Designing an antibody against a Mor transcription activator domain

The target is a Mor transcription activator domain-containing protein from Bacteroidota, and the sequence used may be just one domain of it. Its site is a mostly helical surface with a short loop, where aromatic and aliphatic side chains lie among charged ones.

Target sequence: MATNQTLLNKRNQALFNEYAEMWGKQGMREDLIFEKLSEKYFLCRDTVYRIILKQSKTSKNHEDESGN

The binder is an antibody Fv with a heavy chain (HC) and a light chain (LC).

Starting design: VH: EVQLVESGGGLVQPGGSLRLSCAASGYTFDDYKIHWVRQAPGKGLEWIGGILAASGLTIFSPKFKGRFTISADTSKNTAYLQMNSLRAEDTAVYYCARSDYLNYLDYWGQGTLVTVSS VL: DIQMTQSPSSLSASVGDRVTITCRASSSSYISYLHWYQQKPGKAPKLLIYSNTNLQSGVPSRFSGSRSGTDFTLTISSLQPEDFATYYCQQYSSGFTFGQGTKVEIK

All structures and outcomes here are computational predictions, and none comes from an assay. Numbering is sequential along each chain and follows no antibody scheme. Binder residues carry HC or LC, while residues without a prefix belong to the target. Each mutant is made from and compared with the reference, the best design so far, which at first is the starting design.

1. What happens when HC Y32R, HC D100L and LC Y92S are made together? The mutant is predicted to destabilize the complex greatly. In the reference, HC Y32 in CDR-H1 and HC D100 in CDR-H3 only graze Y49, whereas LC Y92 in CDR-L3 hydrogen-bonds to W23 and lies against R29 and E30. Serine is probably too short to do the same. However, the mutant has no reliable pose, and the three effects cannot be separated.

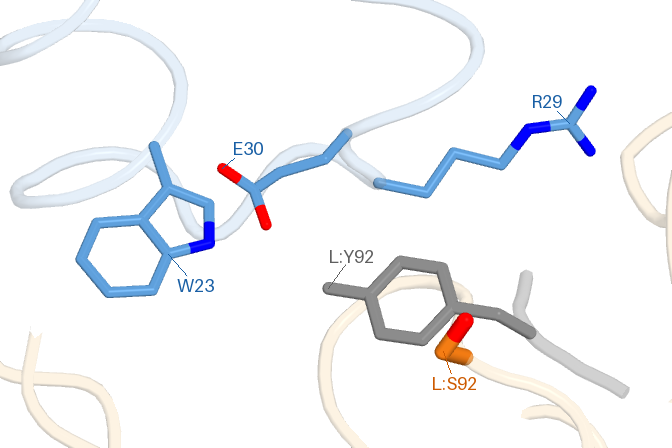
LC Y92S near W23, R29 and E30, with the old side chain in gray, the new one in orange and target residues in blue. The close-ups each come from a single predicted structure, whose polar contacts are dashed; the text goes by what most predictions agree on, which may be fewer bonds.

2. How does the combination of HC L57W, HC Y101K and LC I31L fare? Predicted binding is much weaker. HC L57 in CDR-H2 normally rests on F16, Y19, A20 and W23. HC Y101 in CDR-H3 contacts F34, R45, D46 and Y49, with a hydrogen bond to D46, while LC I31 hardly reaches R29. No dependable binding mode emerges. Tryptophan may crowd the first patch, and lysine may be a poor replacement for a ring among aromatic neighbors.

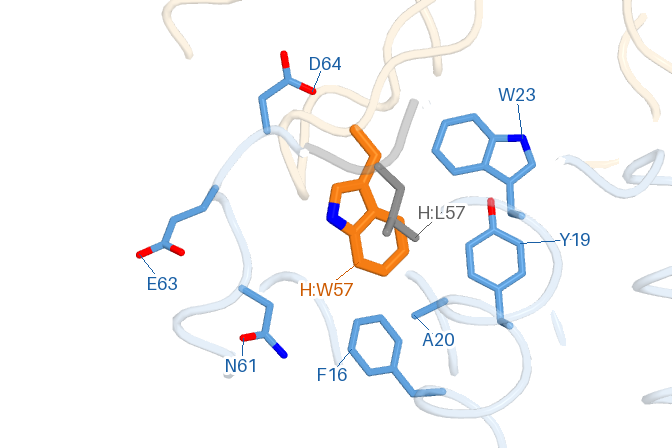
HC L57W with F16, Y19, A20 and W23.

3. What do HC Y101A and LC Y92E do as a pair? They are strongly disfavored by the calculation. Both remove a tyrosine that packs and hydrogen-bonds at the interface, and the model cannot place the mutant with confidence. Alanine would leave most of the space beside F34 and Y49 empty. Glutamate might attract R29, but it would also bring negative charge close to E30. Either substitution could account for the result.

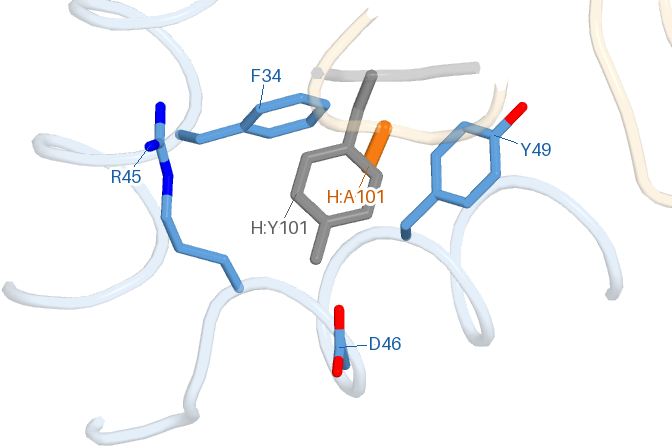
HC Y101A with F34, R45, D46 and Y49.

4. What about HC Y101F with LC S94Y? This mutant is predicted to stabilize the complex, and it becomes the reference. The pose shifts. Lacking the hydroxyl, HC F101 leaves R45 and D46 and settles against Y19, E30, F34, Y49, I52 and L53, a largely hydrophobic pocket that plausibly suits a nonpolar ring. LC position 94, which barely met G27 before, now forms a backbone-to-backbone hydrogen bond with it. CDR-H2 trades some contact with F16 and W23 for contact with S56, and the backbone of HC D31 loses its bond to Y49. Neither substitution can take sole credit.

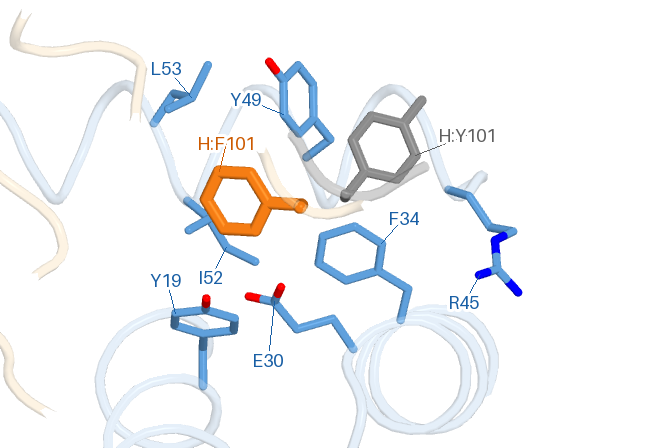
HC Y101F with Y19, E30, F34, R45, Y49, I52 and L53.

5. What is the effect of HC L57F alone? It is predicted to be very harmful. Leucine in the reference lies against Y19, A20 and W23, and with phenylalanine no convincing pose is found. An aromatic ring might seem a natural partner for this patch, but it is larger and more rigid. Together with the tryptophan in mutant 2, this suggests that room here is limited.

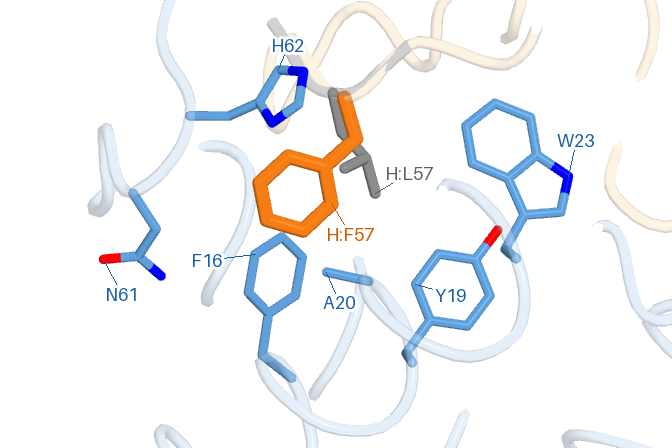
HC L57F overlaid on the reference pose, with F16, Y19, A20 and W23.

6. How does the complex respond to HC D31V? Predicted binding becomes far weaker. This CDR-H1 aspartate forms a salt bridge with K57, which uncharged valine cannot make, and the mutant has no trustworthy pose. Since nothing else is changed, the position clearly matters to the prediction, most likely because its negative charge complements the lysine.

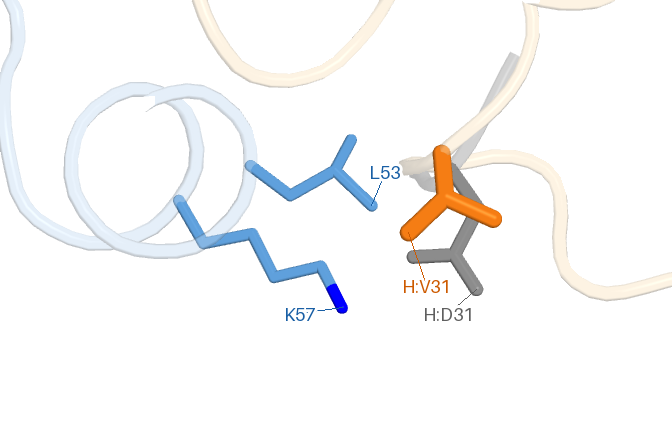
HC D31V overlaid on the reference pose, with L53 and K57.

7. And if HC D31L is paired with LC S32Y? The pair is predicted to destabilize the complex severely. Leucine again removes the charge facing K57. In CDR-L1, a bulky ring replaces the serine that hydrogen-bonds to the target's own D31. The pose is too uncertain to show new contacts. Mutant 6 suggests that losing the aspartate could be enough, so the tyrosine's share is unknown.

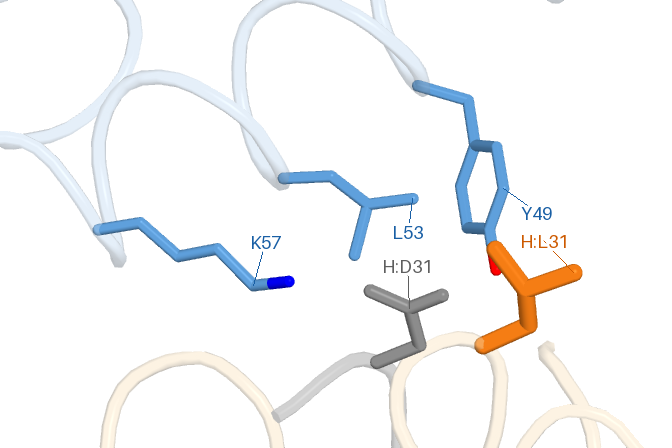
HC D31L with Y49, L53 and K57.

8. What comes of HC D30I together with LC Y30L? The calculation disfavors them heavily. In the reference, HC D30 rests against K57 and LC Y30 only brushes R29. Isoleucine removes an acidic group near the lysine, which may be costly even without a salt bridge. With no reliable pose for the mutant, these modest contacts do not fully explain so large a drop.

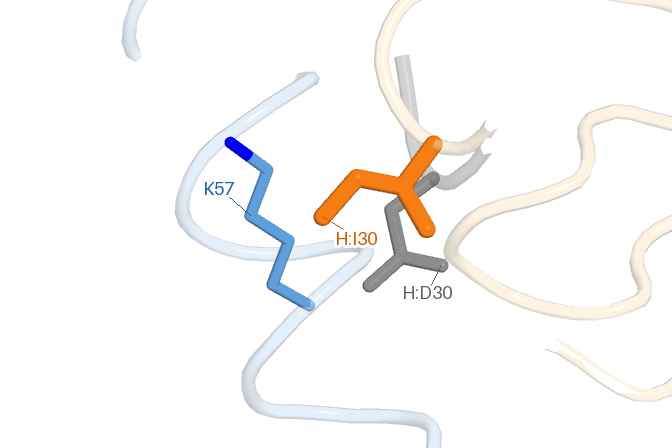
HC D30I beside K57.

9. What does HC K33H do? It is predicted to be helpful, and this mutant is the new reference. The CDR-H1 lysine hydrogen-bonds to Y19, packs against W23 and forms a salt bridge with E30. Histidine keeps the Y19 and W23 contacts but gives up the salt bridge. Elsewhere, HC N103 gains contact with R29 and a hydrogen bond to the E30 backbone, while LC Y92 loses its bond to W23. A compact polar ring may fit these aromatic neighbors better than a long, flexible, charged chain.

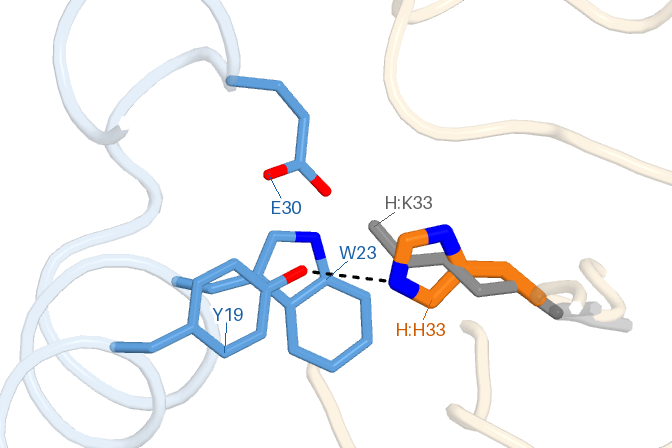
HC K33H with Y19, W23 and E30.

10. Does HC A54G make a difference? It is predicted to be harmless, with no clear gain, so the reference stays. Alanine in CDR-H2 leans on K57, whereas glycine only skims S56, K57 and K60. LC S32 also picks up a hydrogen bond to R29. The methyl group appears to contribute little, or its loss is offset.

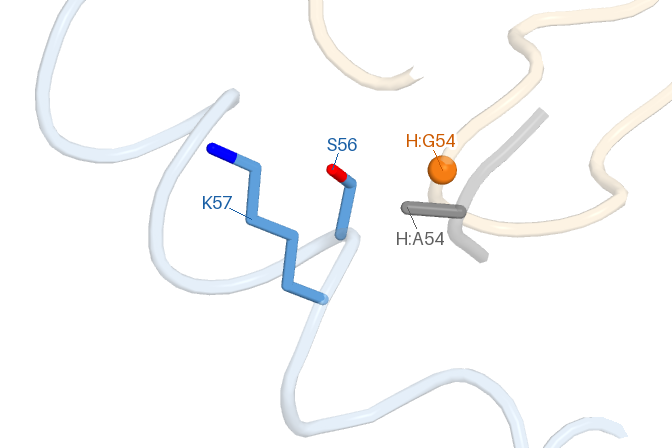
HC A54G with S56 and K57.

11. How do HC S55A, HC L57F and LC Y30A perform together? Predicted binding is far weaker. In the reference, HC S55 touches S56 and shares a backbone hydrogen bond with it, HC L57 covers Y19, A20 and W23, and LC Y30 now packs and hydrogen-bonds with R29. The mutant cannot be placed reliably. The phenylalanine was already very harmful alone in mutant 5, so little can be inferred about the alanines.

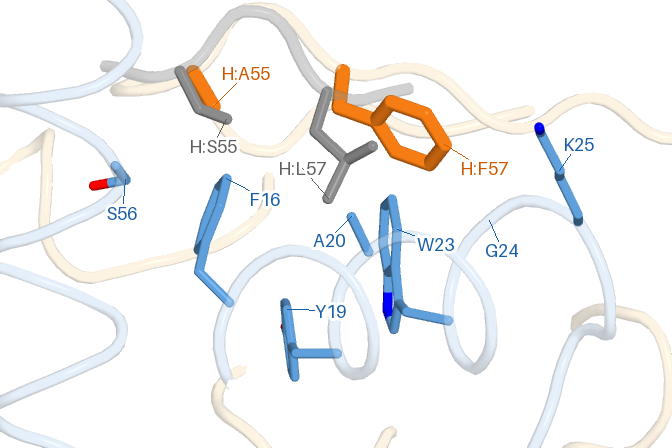
HC L57F and HC S55A with F16, Y19, A20, W23 and S56.

12. What follows from the neighboring substitutions HC A54E and HC S55T? They are predicted to be very harmful. Glutamate packs against K57 as alanine did, but forms no salt bridge. Threonine touches F16 and S56 but lacks the serine's backbone bond to S56. Although HC H33 gains a bond to E30 and HC L52 reaches Y19 and W23, HC D31 loses its salt bridge and HC F101 loses I52 and L53. Larger side chains in this turn may pull more valuable contacts out of place.

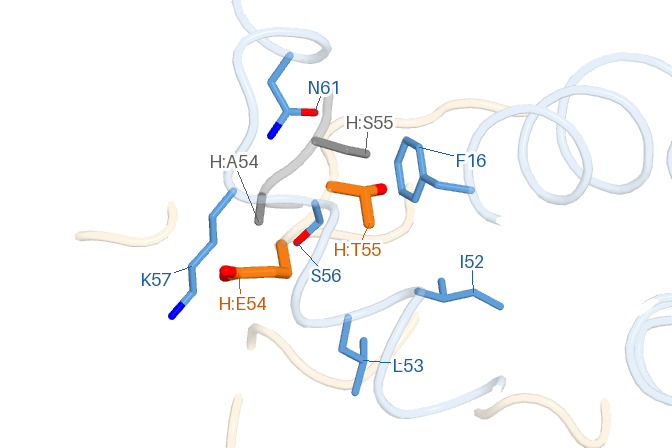
HC S55T and HC A54E with F16, I52, L53, S56 and K57.

13. What if two glycines are replaced, through HC G56D and LC G95F? The mutant is strongly disfavored. HC position 56 stays peripheral, grazing K60 instead of E63, while LC F95 builds a slight contact with G27 into packing on Q26 and G27. HC H33 and LC Y92 gain hydrogen bonds to E30 and W23, respectively. However, LC Y94 loses its backbone bond to G27, and HC N103 loses R29 and its bond to the E30 backbone. One or both glycines may permit loop shapes that other residues strain.

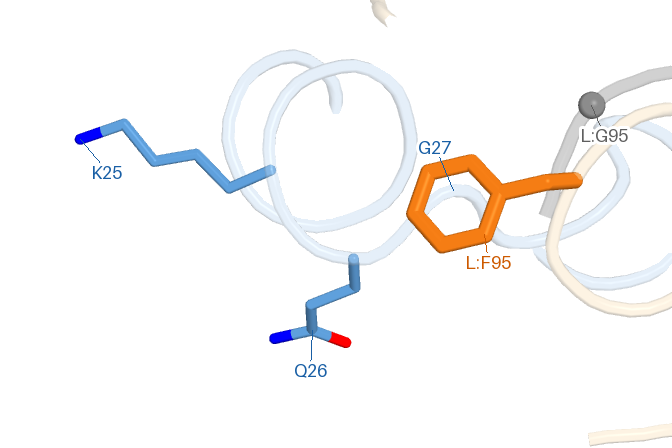
LC G95F with K25, Q26 and G27.

14. What is the result of HC L57V, HC L102N and HC N103D? Predicted binding is stronger, and all three are carried into the reference. Valine keeps A20 and W23 and exchanges Y19 for F16, consistent with a patch that suits a compact aliphatic group. In CDR-H3, HC L102 had no lasting target contact, and asparagine just reaches E30. HC D103 gives up the asparagine's E30 contacts but stays against R29, where negative charge may help, although no salt bridge is seen. HC H33 also gains a hydrogen bond to E30, and HC S55 touches F16. The individual contributions remain unresolved.

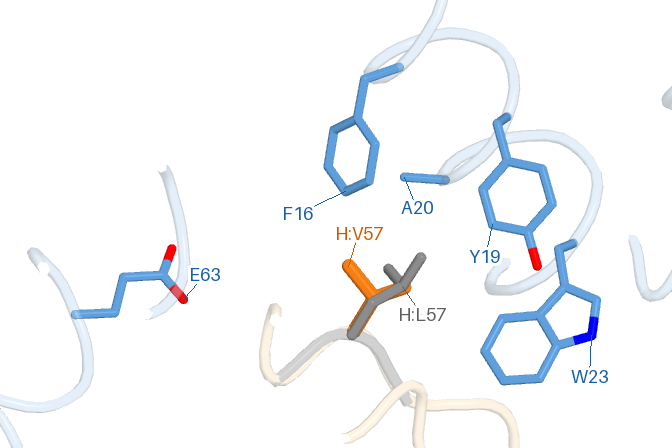
HC L57V with F16, Y19, A20 and W23.

15. How do HC S55Y and LC Y30W affect the complex? They are predicted to destabilize it. Tyrosine retains the serine's contacts with F16 and S56 and adds S59, but HC L52 loses S56 and HC V57 loses F16. The ring may gain its reach by displacing its neighbors. At LC position 30, a faint contact with R29 gives way to a tryptophan with no persistent partner.

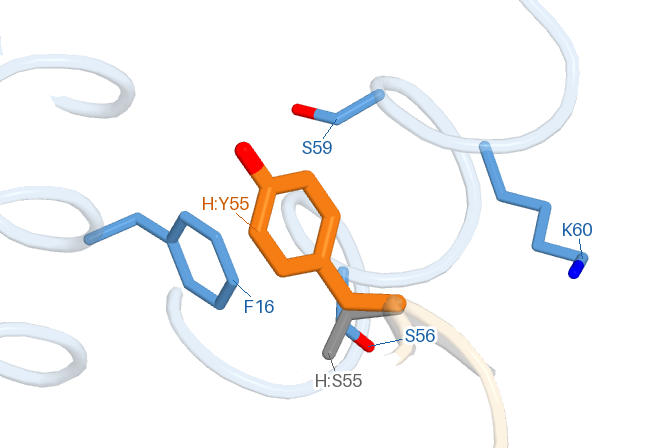
HC S55Y with F16, S56, S59 and K60.

16. What happens with HC H33S, HC A54Y and HC V57T? The calculation disfavors this mutant by a wide margin. It has no credible pose, so any explanation is tentative. Serine is probably too short to match the histidine's bonds to Y19 and E30 or its packing on W23. Tyrosine adds bulk where alanine sits against S56 and K57. Threonine keeps valine's shape but brings a hydroxyl to the nonpolar patch of F16, A20 and W23.

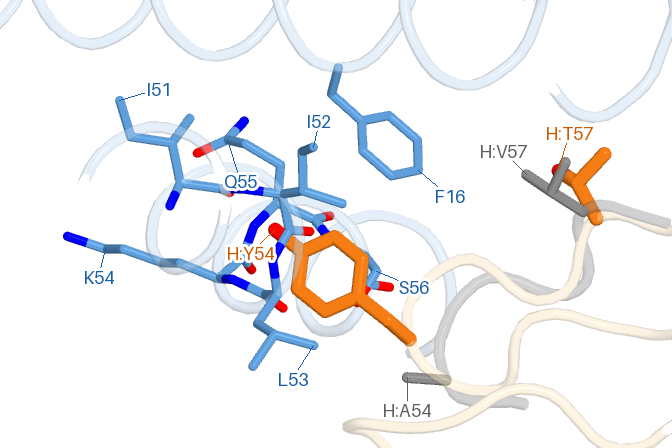
HC V57T and HC A54Y overlaid on the reference pose, with F16, I52, L53 and S56.

17. What does LC Y94G change? Predicted binding is about the same, and the reference is kept. The tyrosine's packing on Q26 and G27 gives way to a backbone hydrogen bond with G27. HC D103 gains contact with E30 and a bond to its backbone, but nears the like charge of target D31, and HC H33 loses its bond to E30. The ring seems dispensable here, which hints that HC Y101F mattered more in mutant 4.

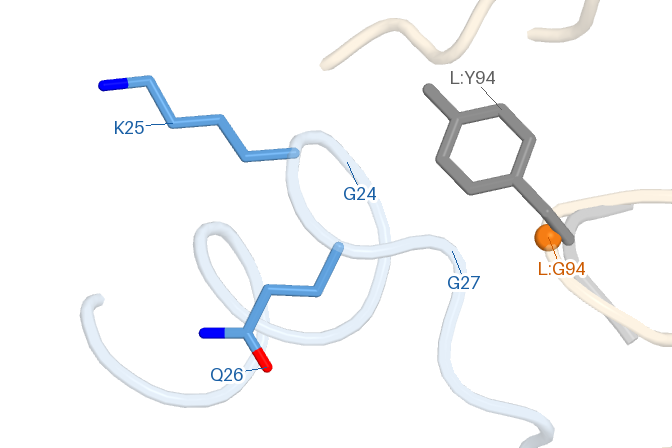
LC Y94G with G24, K25, Q26 and G27.

18. What about combining HC A54G, LC L34V and LC Y94G? The set is predicted to be harmless but no more helpful, so it is not adopted. HC G54 only grazes S56 and K60, replacing packing on S56 and K57, and LC G94 scarcely meets G27. LC position 34 has no steady contact before or after. New hydrogen bonds from the HC S55 backbone to S56 and from LC S32 to R29 may offset these losses and that of the contact between HC L52 and S56.

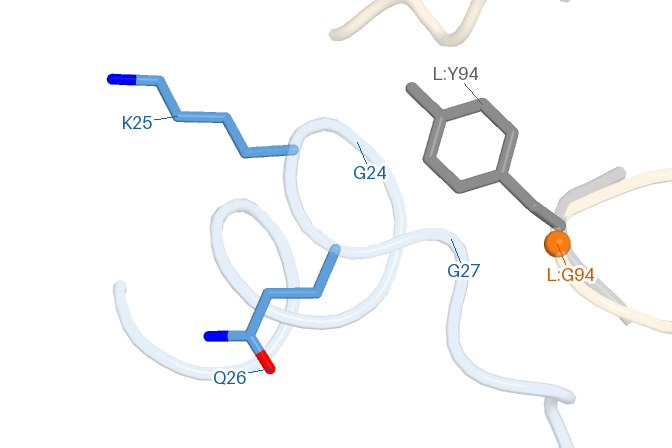
LC Y94G with G24, K25, Q26 and G27.

The best design overall is mutant 14, which carries HC K33H, HC L57V, HC Y101F, HC L102N, HC N103D and LC S94Y. Its predicted binding is much stronger than that of the starting design, and its interface is modelled with confidence.

Final design: VH: EVQLVESGGGLVQPGGSLRLSCAASGYTFDDYHIHWVRQAPGKGLEWIGGILAASGVTIFSPKFKGRFTISADTSKNTAYLQMNSLRAEDTAVYYCARSDFNDYLDYWGQGTLVTVSS VL: DIQMTQSPSSLSASVGDRVTITCRASSSSYISYLHWYQQKPGKAPKLLIYSNTNLQSGVPSRFSGSRSGTDFTLTISSLQPEDFATYYCQQYSYGFTFGQGTKVEIK

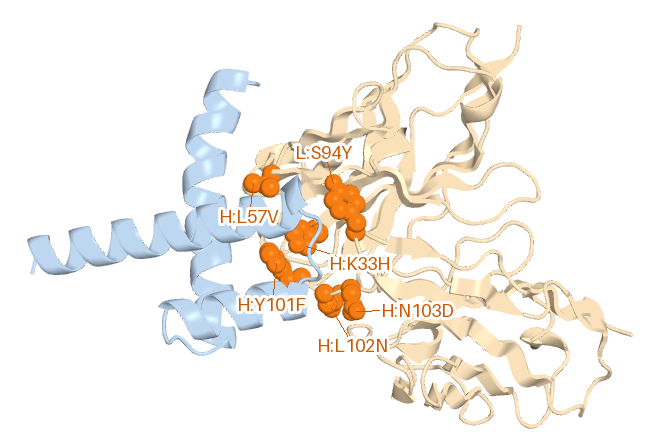
The whole final complex, with the target in pale blue, the binder in pale orange and side chains that differ from the start as orange spheres.

On this target, the predictions favor an interface carried mainly by the heavy chain. They favor phenylalanine at HC 101 in the pocket lined by Y19, F34, Y49, I52 and L53, and a compact aliphatic residue at HC 57 against F16, A20 and W23. Histidine at HC 33 links Y19, W23 and E30, and aspartate at HC 31 pairs with K57. Small residues suit HC 54 and HC 55 along the helix bearing S56. HC D103 and LC Y92 lie against R29, while LC 94 accepts either tyrosine or glycine.

The clearest things to avoid are an aromatic ring at HC 57 and a hydrophobic replacement for HC D31. On evidence from combined substitutions only, the predictions also favor keeping the rings at HC 101 and LC 92, the aspartate at HC 30 and the glycines at HC 56 and LC 95, and avoiding extra bulk in the CDR-H2 turn.